Target, a YlbF family regulator from a Clostridiales bacterium: MEIMQAAEQLGRAIKESELYRRFESAKSAYENDQTLMGYLGEYQADKKTLERAGQMEEVDTHLVDTLNERIDELYKLVTENPVYIEYVGAQEAVNRLMEEVNIKITHTITGRMPCSHGCADCASCHHEHE

Starting nanobody, numbered sequentially rather than by an antibody scheme: QVQLQESGGGLVQAGGSLRLSCAASGHIVRPFIYGWFRQAPGKEREFVGAITSRGGRTSYADSVKDRFTISRDNAKNTVYLEMNNLKPEDTAVYYCAAASGFPLDASDPDEYEYWGQGTQVTVSS

A model of the two together, with the target as the first chain:
């Protein structure tokens, strides 16, 4: 089997997996969530207003405090939103899958597992002609 | 603009410990997340771990899990990386990074807007 053909087959298997479909669904839900997009838009506007306020010779401390309080509220609204939480979680799951794939490939090539993978007996993870 | 300054690097024997600091300044909007990355000579920059500025939630690369701890002191605008049971393979330049956007993948260096100059950590056997 040609190396590039095997790589293509692996890519298709990943793309068709339930885990990757979950990620694509979560990404789409995030990008189309109008409530979240509204919060992100408001955050960007507040950030710009704060940046302009910080450039003034006399800083309006009441405005700065008010905007920072609103930004703290927006942070909570976004990071506690189930759509955001699911998208971050789905991304983390894909990252874990890709690491497991890399470990499998490395083990198949060398007969070894990385010691950082949590192998309690690193000596037995390194296979030699025995 | 946000400025990040790492400190605390140095030479340490294998099995030893070291604490890195990252002081953040110059921001009017506090970053939402801080990350630690490292780069050994001839290798790509590697994710070490991250901490959110609010809630203090952490994540770590598998290679450093259970040995490294990230913490923060919001009053000092400082993030710390405590490194225990250091190994020669931990030898690298360590970088602090920060972002003011909502992170989707804390391990992706492209999500970080601001980077420190780095501090050298060398672990001898």
């Amino acid at each position: 089997m040609e190396i590039m053909q095997a790589a293509e087959q692996l890519g298709r298997a990943i793309k068709e997996s339930e885990l990757y479909r979950r990620f694509e669904s979560a990404k789409s839900a995030y990008e189309n969530d109008q409530t979240l997009m509204g919060y992100l838009g408001e955050y960007q506007a507040d950030k710009k207003t704060l940046e302009r306020a910080g450039q003034m010779e006399e800083v309006d401390t009441h405005l700065v405090d008010t905007l920072n309080e609103r930004i703290d509220e927006l942070y909570k609204l976004v990071t506690e939103n189930p759509v955001y939480i699911e998208y971050v979680g789905a991304q983390e799951a894909v990252n874990r899958l890709m690491e497991e794939v890399n470990i499998k490939i490395t083990h198949t090539i060398t007969g070894r597992m990385p010691c950082s993978h949590g192998c309690a007996d690193c000596a037995s993870c390194h296979h030699e002609h025995e | 603009q946000v400025q990040l300054q790492e400190s605390g690097g140095g030479l340490v024997q294998a099995g030893g410990s070291l604490r890195l600091s990252c002081a953040a300044s110059g921001h009017i909007v506090r970053p939402f997340i801080y990350g630690w990355f490292r780069q050994a000579p001839g290798k790509e920059r590697e994710f070490v771990g991250a901490i959110t500025s609010r809630g203090g939630r952490t994540s770590y690369a598998d290679s450093v899990k259970d040995r490294f701890t990230i913490s923060r002191d919001n009053a000092k605008n400082t993030v710390y990386l405590e490194m225990n049971n250091l190994k020669p393979e931990d030898t690298a330049v360590y970088y602090c990074a920060a972002a003011s956007g909502f992170p989707l993948d804390a391990s992706d260096p492209d999500e970080y807007e601001y980077w420190g100059q780095g501090t050298q950590v060398t672990v001898s056997s």

All structures and binding effects here are computed, and only experiments could confirm them.

## Mutant 1: L104I

The binder's L104, in CDR3, rests against the target's Y30, Y84 and Y87. How does L104I look for binding?

Prediction: Promising, as binding improves. I104 keeps those aromatic neighbors and also reaches the target's V88 and Q91. Isoleucine branches closer to the backbone than leucine, which probably fits this largely hydrophobic patch better. This mutant becomes the baseline.

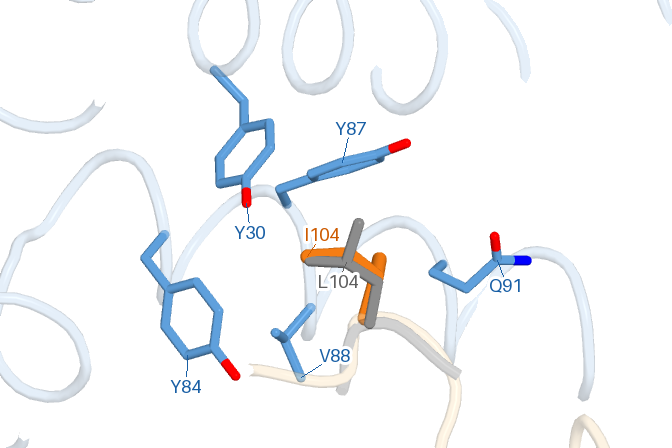
L104I beside the target's Y30, Y84, Y87, V88 and Q91, with the old side chain gray, the new one orange and target residues blue. Here and below, any dashes link polar atoms that lie close in one sampled model; the text counts only contacts that most of the models share.

## Mutant 2: I28Y and I104M

The binder's I28, in CDR1, touches the target's L50 and E51, while I104 occupies the patch just described. If I28Y and I104M were made, would binding suffer?

Prediction: Yes, badly. Y28 keeps the target's L50, trades E51 for G54 and V59, and makes a backbone hydrogen bond with N68. M104 loses the target's Q91, and the binder's F102 separates from Y84. The new CDR1 contacts may come at the cost of CDR3's fit, but either mutation could be responsible. The baseline stays.

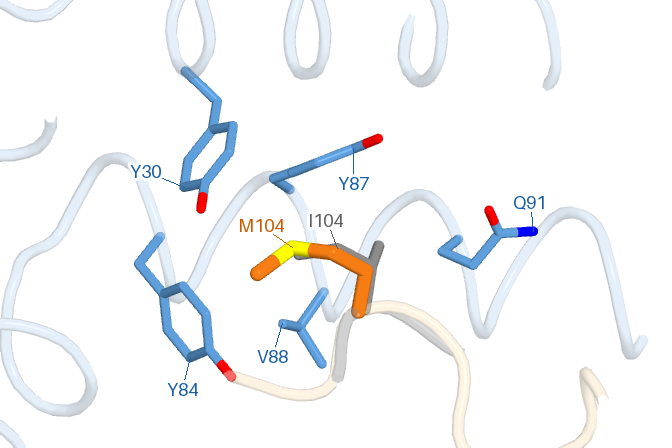
I104M with the target's Y30, Y84, Y87, V88 and Q91.

## Mutant 3: F32M, I104G and S107L

The binder's F32, in CDR1, lies against the target's Y43, I71 and Y75. In CDR3, I104 covers the patch around the target's Y87, and S107 grazes N95. With F32M, I104G and S107L, would binding get stronger?

Prediction: No, it would weaken sharply. M32 loses the target's I71, G104 only brushes Q91, and L107 finds no lasting partner. The binder's I28 also leaves the target's E51, and F102 leaves T79 and Y84. Removing the side chain at 104 plausibly empties an important patch, though that mutation is not tested alone.

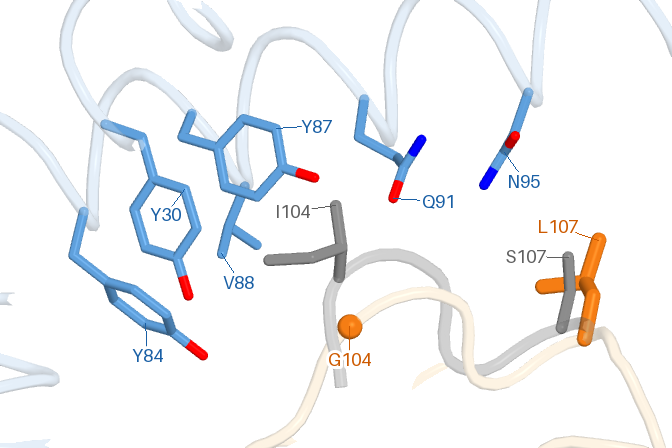
I104G and S107L with the target's Y30, Y84, Y87, V88, Q91 and N95.

## Mutant 4: F102M, I104E and D105Q

In CDR3, the binder's F102 nestles among the target's L40, Y43, Y75, V78, T79 and Y84. I104 covers the adjacent patch, and D105 touches the target's Q91 and hydrogen-bonds to N95. Do F102M, I104E and D105Q give better affinity than the baseline has?

Prediction: No, far poorer affinity. The mutant cannot be placed reliably on the target, so its contacts are unknown. Losing an aromatic ring and putting a charge on a hydrophobic patch are both plausible causes.

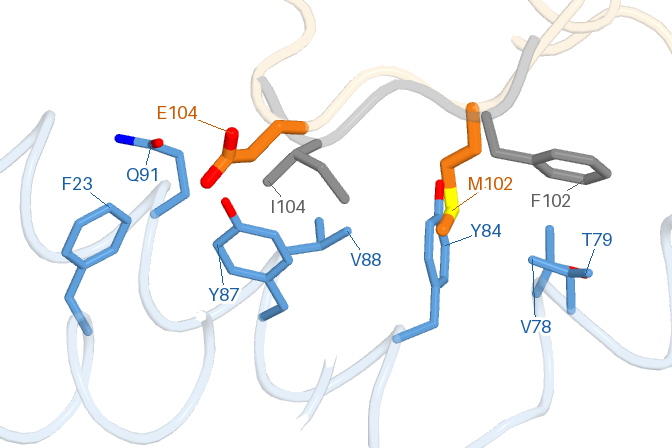
F102M and I104E laid onto the baseline's pose, near the target's F23, V78, T79, Y84, Y87, V88 and Q91.

## Mutant 5: F102L

The binder's F102 sits in the pocket lined by the target's L40, Y43, Y75, V78, T79 and Y84. How does F102L look for binding?

Prediction: Poor, since binding deteriorates. L102 retains the target's Y75, V78 and Y84 but no longer reaches L40, Y43 or T79. Leucine is hydrophobic too, but apparently cannot fill the pocket as the larger, flat ring does. The baseline keeps F102.

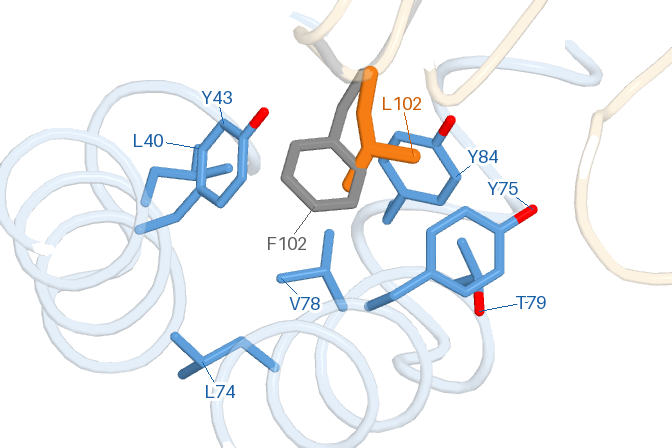
F102L among the target's L40, Y43, L74, Y75, V78, T79 and Y84.

## Mutant 6: D105F

The binder's D105 touches the target's Q91 and hydrogen-bonds to N95. If D105F were made, would binding suffer?

Prediction: No, it would hold about steady. F105 gives up that bond and lies against the target's Y87, V88 and Q91. Elsewhere, the binder's R30 gains a salt bridge to the target's D72, while P103 loses its backbone hydrogen bond to Y84 and I104 loses Y30. Gains and losses seem to cancel, and D105 stays.

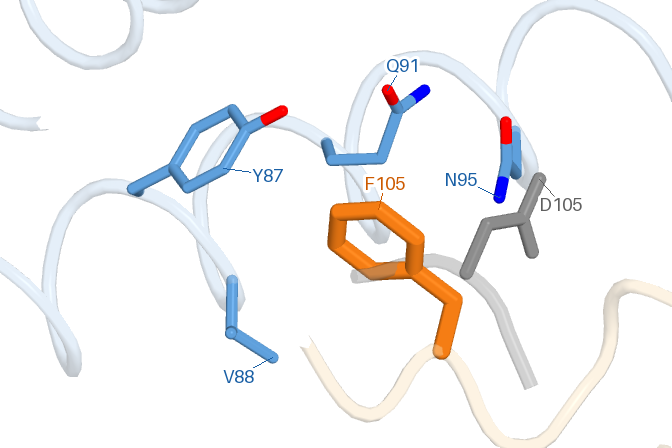
D105F with the target's Y87, V88, Q91 and N95.

## Mutant 7: V29S, S100P and P103R

The binder's V29, in CDR1, leans on the target's K47 and L50. In CDR3, S100 has a backbone hydrogen bond with the target's Y43 and another hydrogen bond with K47, while P103's backbone bonds to Y84. With V29S, S100P and P103R, would binding get stronger?

Prediction: No, it would become much weaker. S29 has no stable contact, and P100 only skims the target's Y43 and K47, although R103 preserves the backbone bond. The binder's F32 also loses the target's Y43 and I71. Serine offers little hydrophobic surface and proline cannot donate hydrogen bonds, so the mutations at 29 and 100 are the likelier causes.

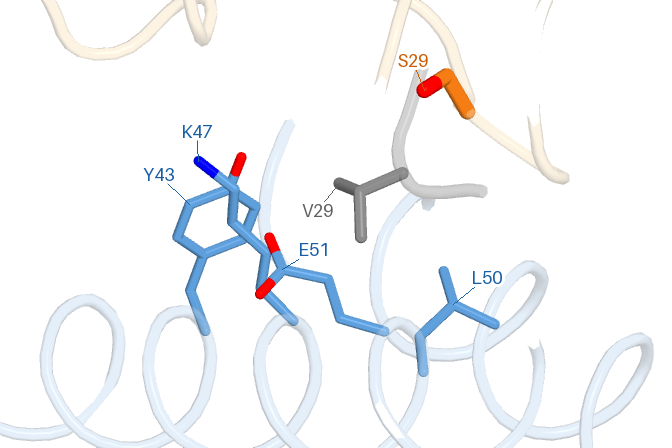
V29S near the target's Y43, K47, L50 and E51.

## Mutant 8: F102Y

The ring of the binder's F102 is surrounded by target residues including L40, Y43, V78 and Y84. Does F102Y give better affinity than the baseline has?

Prediction: No, much poorer affinity, and no dependable bound structure emerges. Tyrosine adds only a hydroxyl, suggesting that the pocket lacks either room or a hydrogen-bond partner for it. Together with F102L, this points to a close fit for phenylalanine.

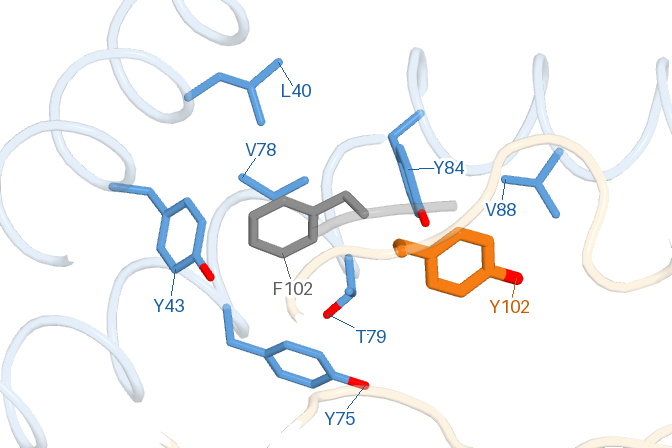
F102Y laid onto the baseline's pose, among the target's L40, Y43, Y75, V78, T79, Y84 and V88.

## Mutant 9: R54Q and G101L

The binder's R54, in CDR2, forms a salt bridge with the target's D72 and rests on Y75. G101, in CDR3, just brushes the target's Y43. How do R54Q and G101L look for binding?

Prediction: Very poor, with binding deteriorating greatly. The mutant's position on the target is uncertain. Neutral glutamine cannot form the salt bridge, and leucine may suit the surroundings of 101 badly, but their effects cannot be separated.

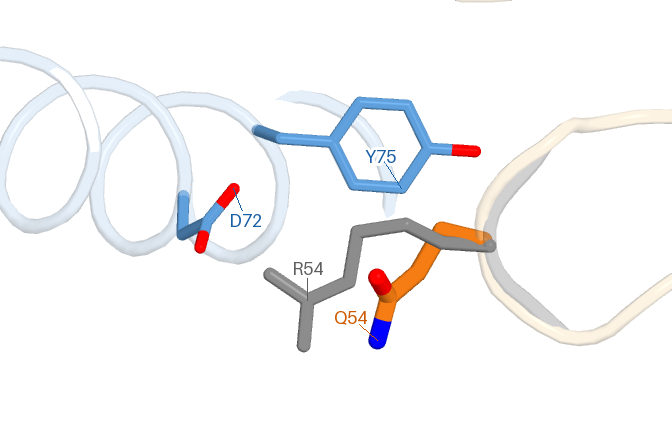
R54Q laid onto the baseline's pose, beside the target's D72 and Y75.

## Mutant 10: I28L and F102Y

The binder's I28 meets the target's L50 and E51, and F102 fills the pocket between Y43 and Y84. If I28L and F102Y were made, would binding suffer?

Prediction: Yes, severely, and the model gives no trustworthy complex. F102Y does this on its own, so it is sufficient to explain the result. I28L offers no rescue, and its own effect remains unknown.

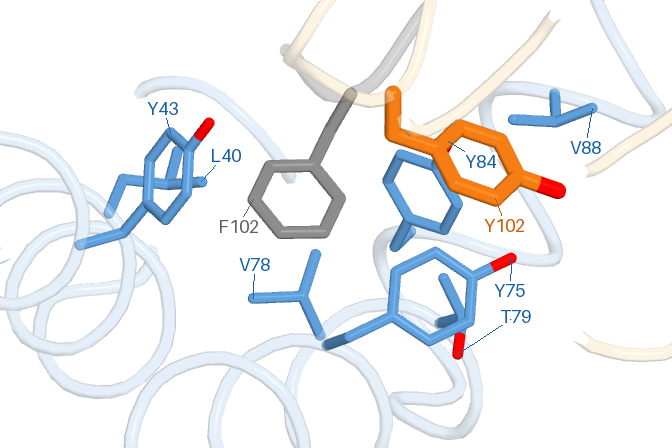
F102Y laid onto the baseline's pose, with the target's L40, Y43, Y75, V78, T79, Y84 and V88.

## Mutant 11: F32W, R54W and D105K

The binder's F32 contacts the target's Y43, I71 and Y75, R54 pairs with D72 and touches Y75, and D105 meets Q91 and N95. With F32W, R54W and D105K, would binding get stronger?

Prediction: No, it would weaken instead. W32 retains only the target's Y75, W54 lies against Y75 and K76 without a salt bridge, and K105 keeps Q91 but loses N95. The binder's R30 now pairs with the target's D72, and S100 gains a hydrogen bond to Y43. These additions apparently fall short of replacing what is lost, so the baseline stands.

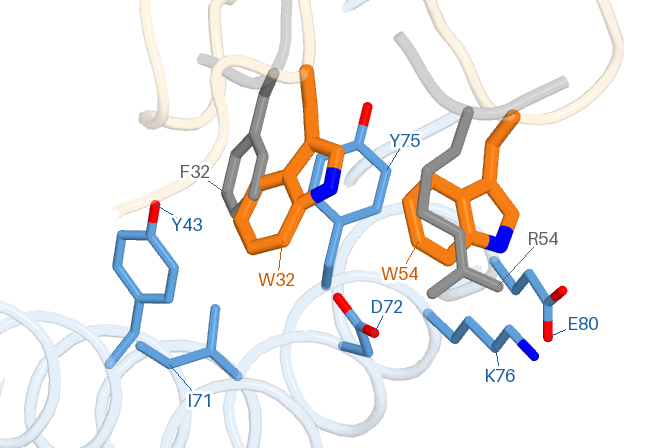
F32W and R54W with the target's Y43, I71, D72, Y75, K76 and E80.

## Mutant 12: F32L and P103V

The binder's F32 sits against the target's Y43, I71 and Y75, and P103's backbone hydrogen-bonds to Y84. Do F32L and P103V give better affinity than the baseline has?

Prediction: Yes, better affinity. L32 keeps the target's Y43 and Y75 but loses I71, V103 keeps the backbone bond, and the binder's I28 shifts from the target's E51 to G54. These contacts do not explain the gain. Replacing rigid proline may let CDR3 settle better, but neither mutation is isolated. Both enter the baseline.

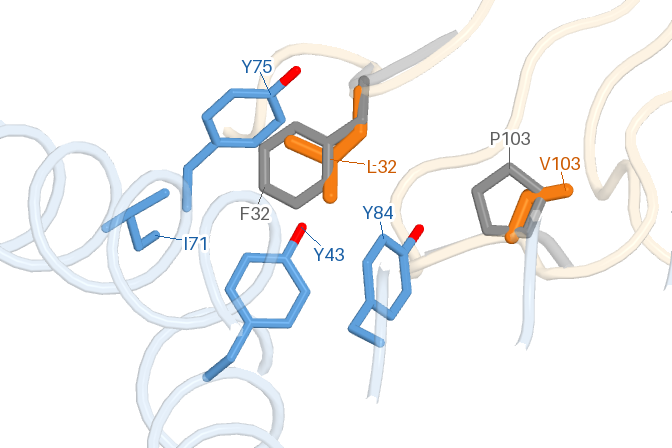
F32L and P103V with the target's Y43, I71, Y75 and Y84.

## Mutant 13: V29T, F102L and D105Y

The binder's V29 touches the target's K47 and L50. F102 now contacts the target's L40, Y43, Y75, V78 and T79, and D105 still meets Q91 and N95. How do V29T, F102L and D105Y look for binding?

Prediction: Very poor, as binding falls steeply and the bound arrangement becomes uncertain. F102L is unfavorable alone in the earlier baseline and probably contributes here. A polar group at 29 or the tyrosine at 105 may deepen the loss.

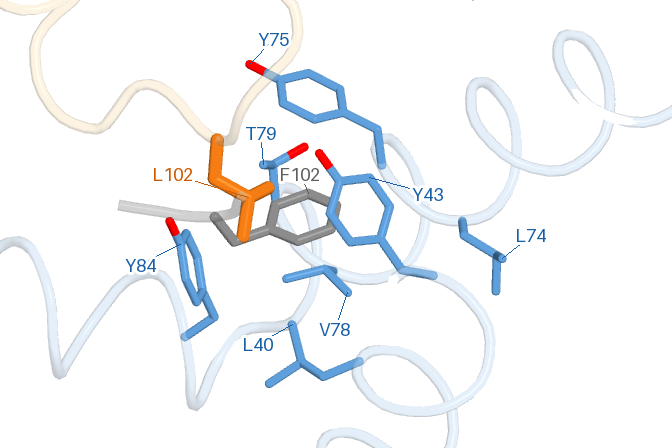
F102L with the target's L40, Y43, L74, Y75, V78, T79 and Y84.

## Mutant 14: Y114W

The binder's Y114, at the end of CDR3, makes only glancing contact with the target's E51. If Y114W were made, would binding suffer?

Prediction: No, it would stay much the same. W114 has no persistent target contact. The binder's V29 picks up the target's E51, while the binder's E113 loses a salt bridge to K47. Position 114 seems too peripheral for a larger ring to help, and Y114 remains.

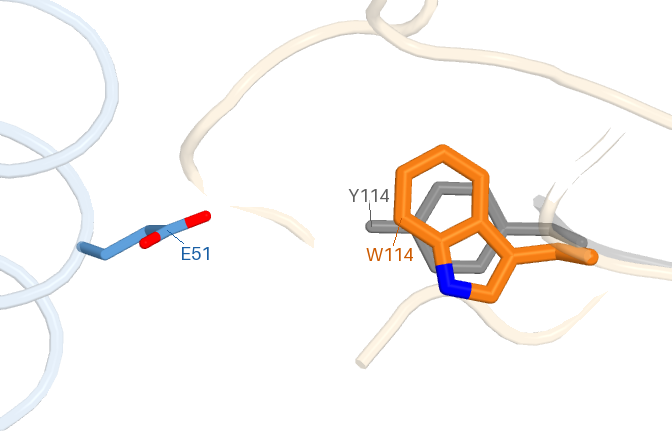
Y114W near the target's E51.

## Mutant 15: G55E, G101N and A106Y

The binder's G55, in CDR2, grazes the target's Y75. In CDR3, G101 grazes the target's Y43, and A106 has no regular partner. With G55E, G101N and A106Y, would binding get stronger?

Prediction: Yes, it would. E55 rests against the target's Y75 and hydrogen-bonds to it, N101 hydrogen-bonds to Q44 and K47, and Y106 covers V88. Each replaces a small, little-used residue with one suited to its neighbors, so any of them may contribute. The polar partners of N101 also suggest why leucine might have been a poor match there. This mutant becomes the baseline.

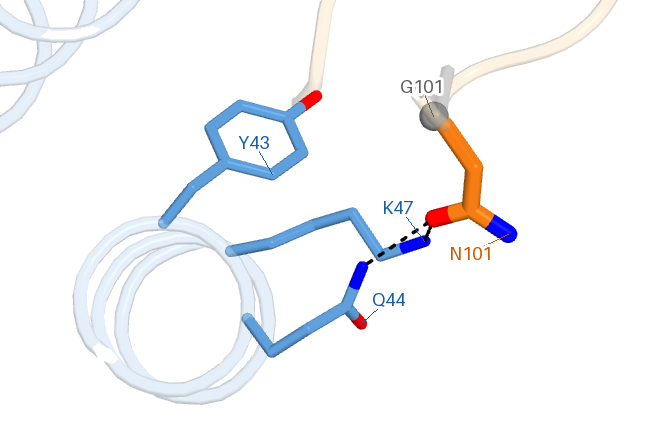
G101N with the target's Y43, Q44 and K47.

## Mutant 16: S107Y

The binder's S107 now hydrogen-bonds to the target's N95. Does S107Y give better affinity than the baseline has?

Prediction: No, about equal affinity. Y107 lies along the target's N95 and E99 and hydrogen-bonds to E99. The binder's framework residue D62 also gains a backbone hydrogen bond with E99, but this brings like charges together. Repulsion and the lost N95 bond may offset the additions, and S107 stays.

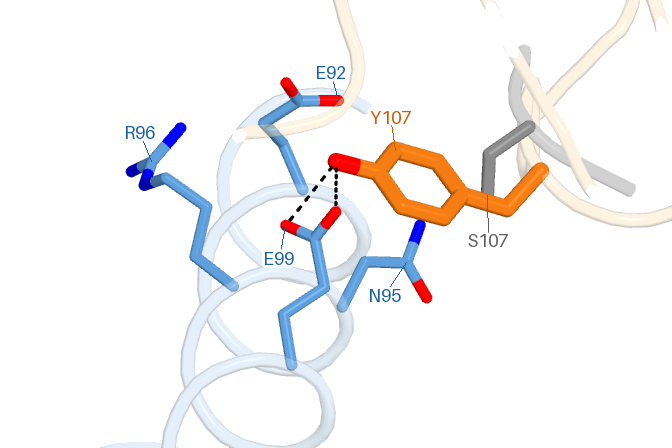
S107Y with the target's E92, N95, R96 and E99.

## What the target wants

Mutant 15 is the best design overall, carrying F32L, G55E, G101N, P103V, L104I and A106Y. It is predicted to bind far better than the starting nanobody, with a confidently modelled interface.

Final sequence: QVQLQESGGGLVQAGGSLRLSCAASGHIVRPLIYGWFRQAPGKEREFVGAITSREGRTSYADSVKDRFTISRDNAKNTVYLEMNNLKPEDTAVYYCAAASNFVIDYSDPDEYEYWGQGTQVTVSS

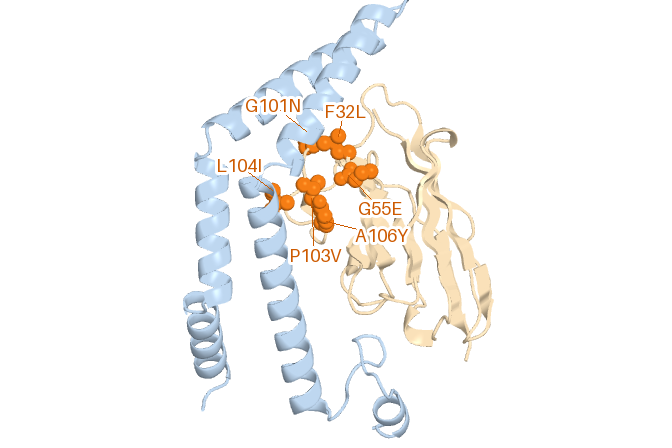
The final complex, with the target pale blue, the binder pale orange and side chains that differ from the start shown as orange spheres.

The predictions favor a hydrophobic CDR3 core set against the target's helices. Binder position 102 prefers phenylalanine in the pocket around the target's Y43, Y75 and V78, and 104 prefers isoleucine against Y30, Y84, Y87, V88 and Q91. Between them, 103 bonds to the target's Y84 through its backbone, leaving more freedom in the side chain.

Around this core, the favored design places the binder's aliphatic I28 and V29 on the target's L50, L32 on Y43 and Y75, and Y106 on V88. Polar side chains meet polar partners: the binder's S100 and N101 bond around the target's Q44 and K47, R54 pairs with D72, and E55 bonds to Y75. Most of these preferences rest on combined mutations and are less certain.

Larger aromatic residues at binder positions 105, 107 and 114 bring no predicted gain. The predictions argue most clearly against leucine or tyrosine at 102 and, more tentatively, against glycine or a charge at 104, proline at 100, polar residues at 29 and loss of the positive charge at 54.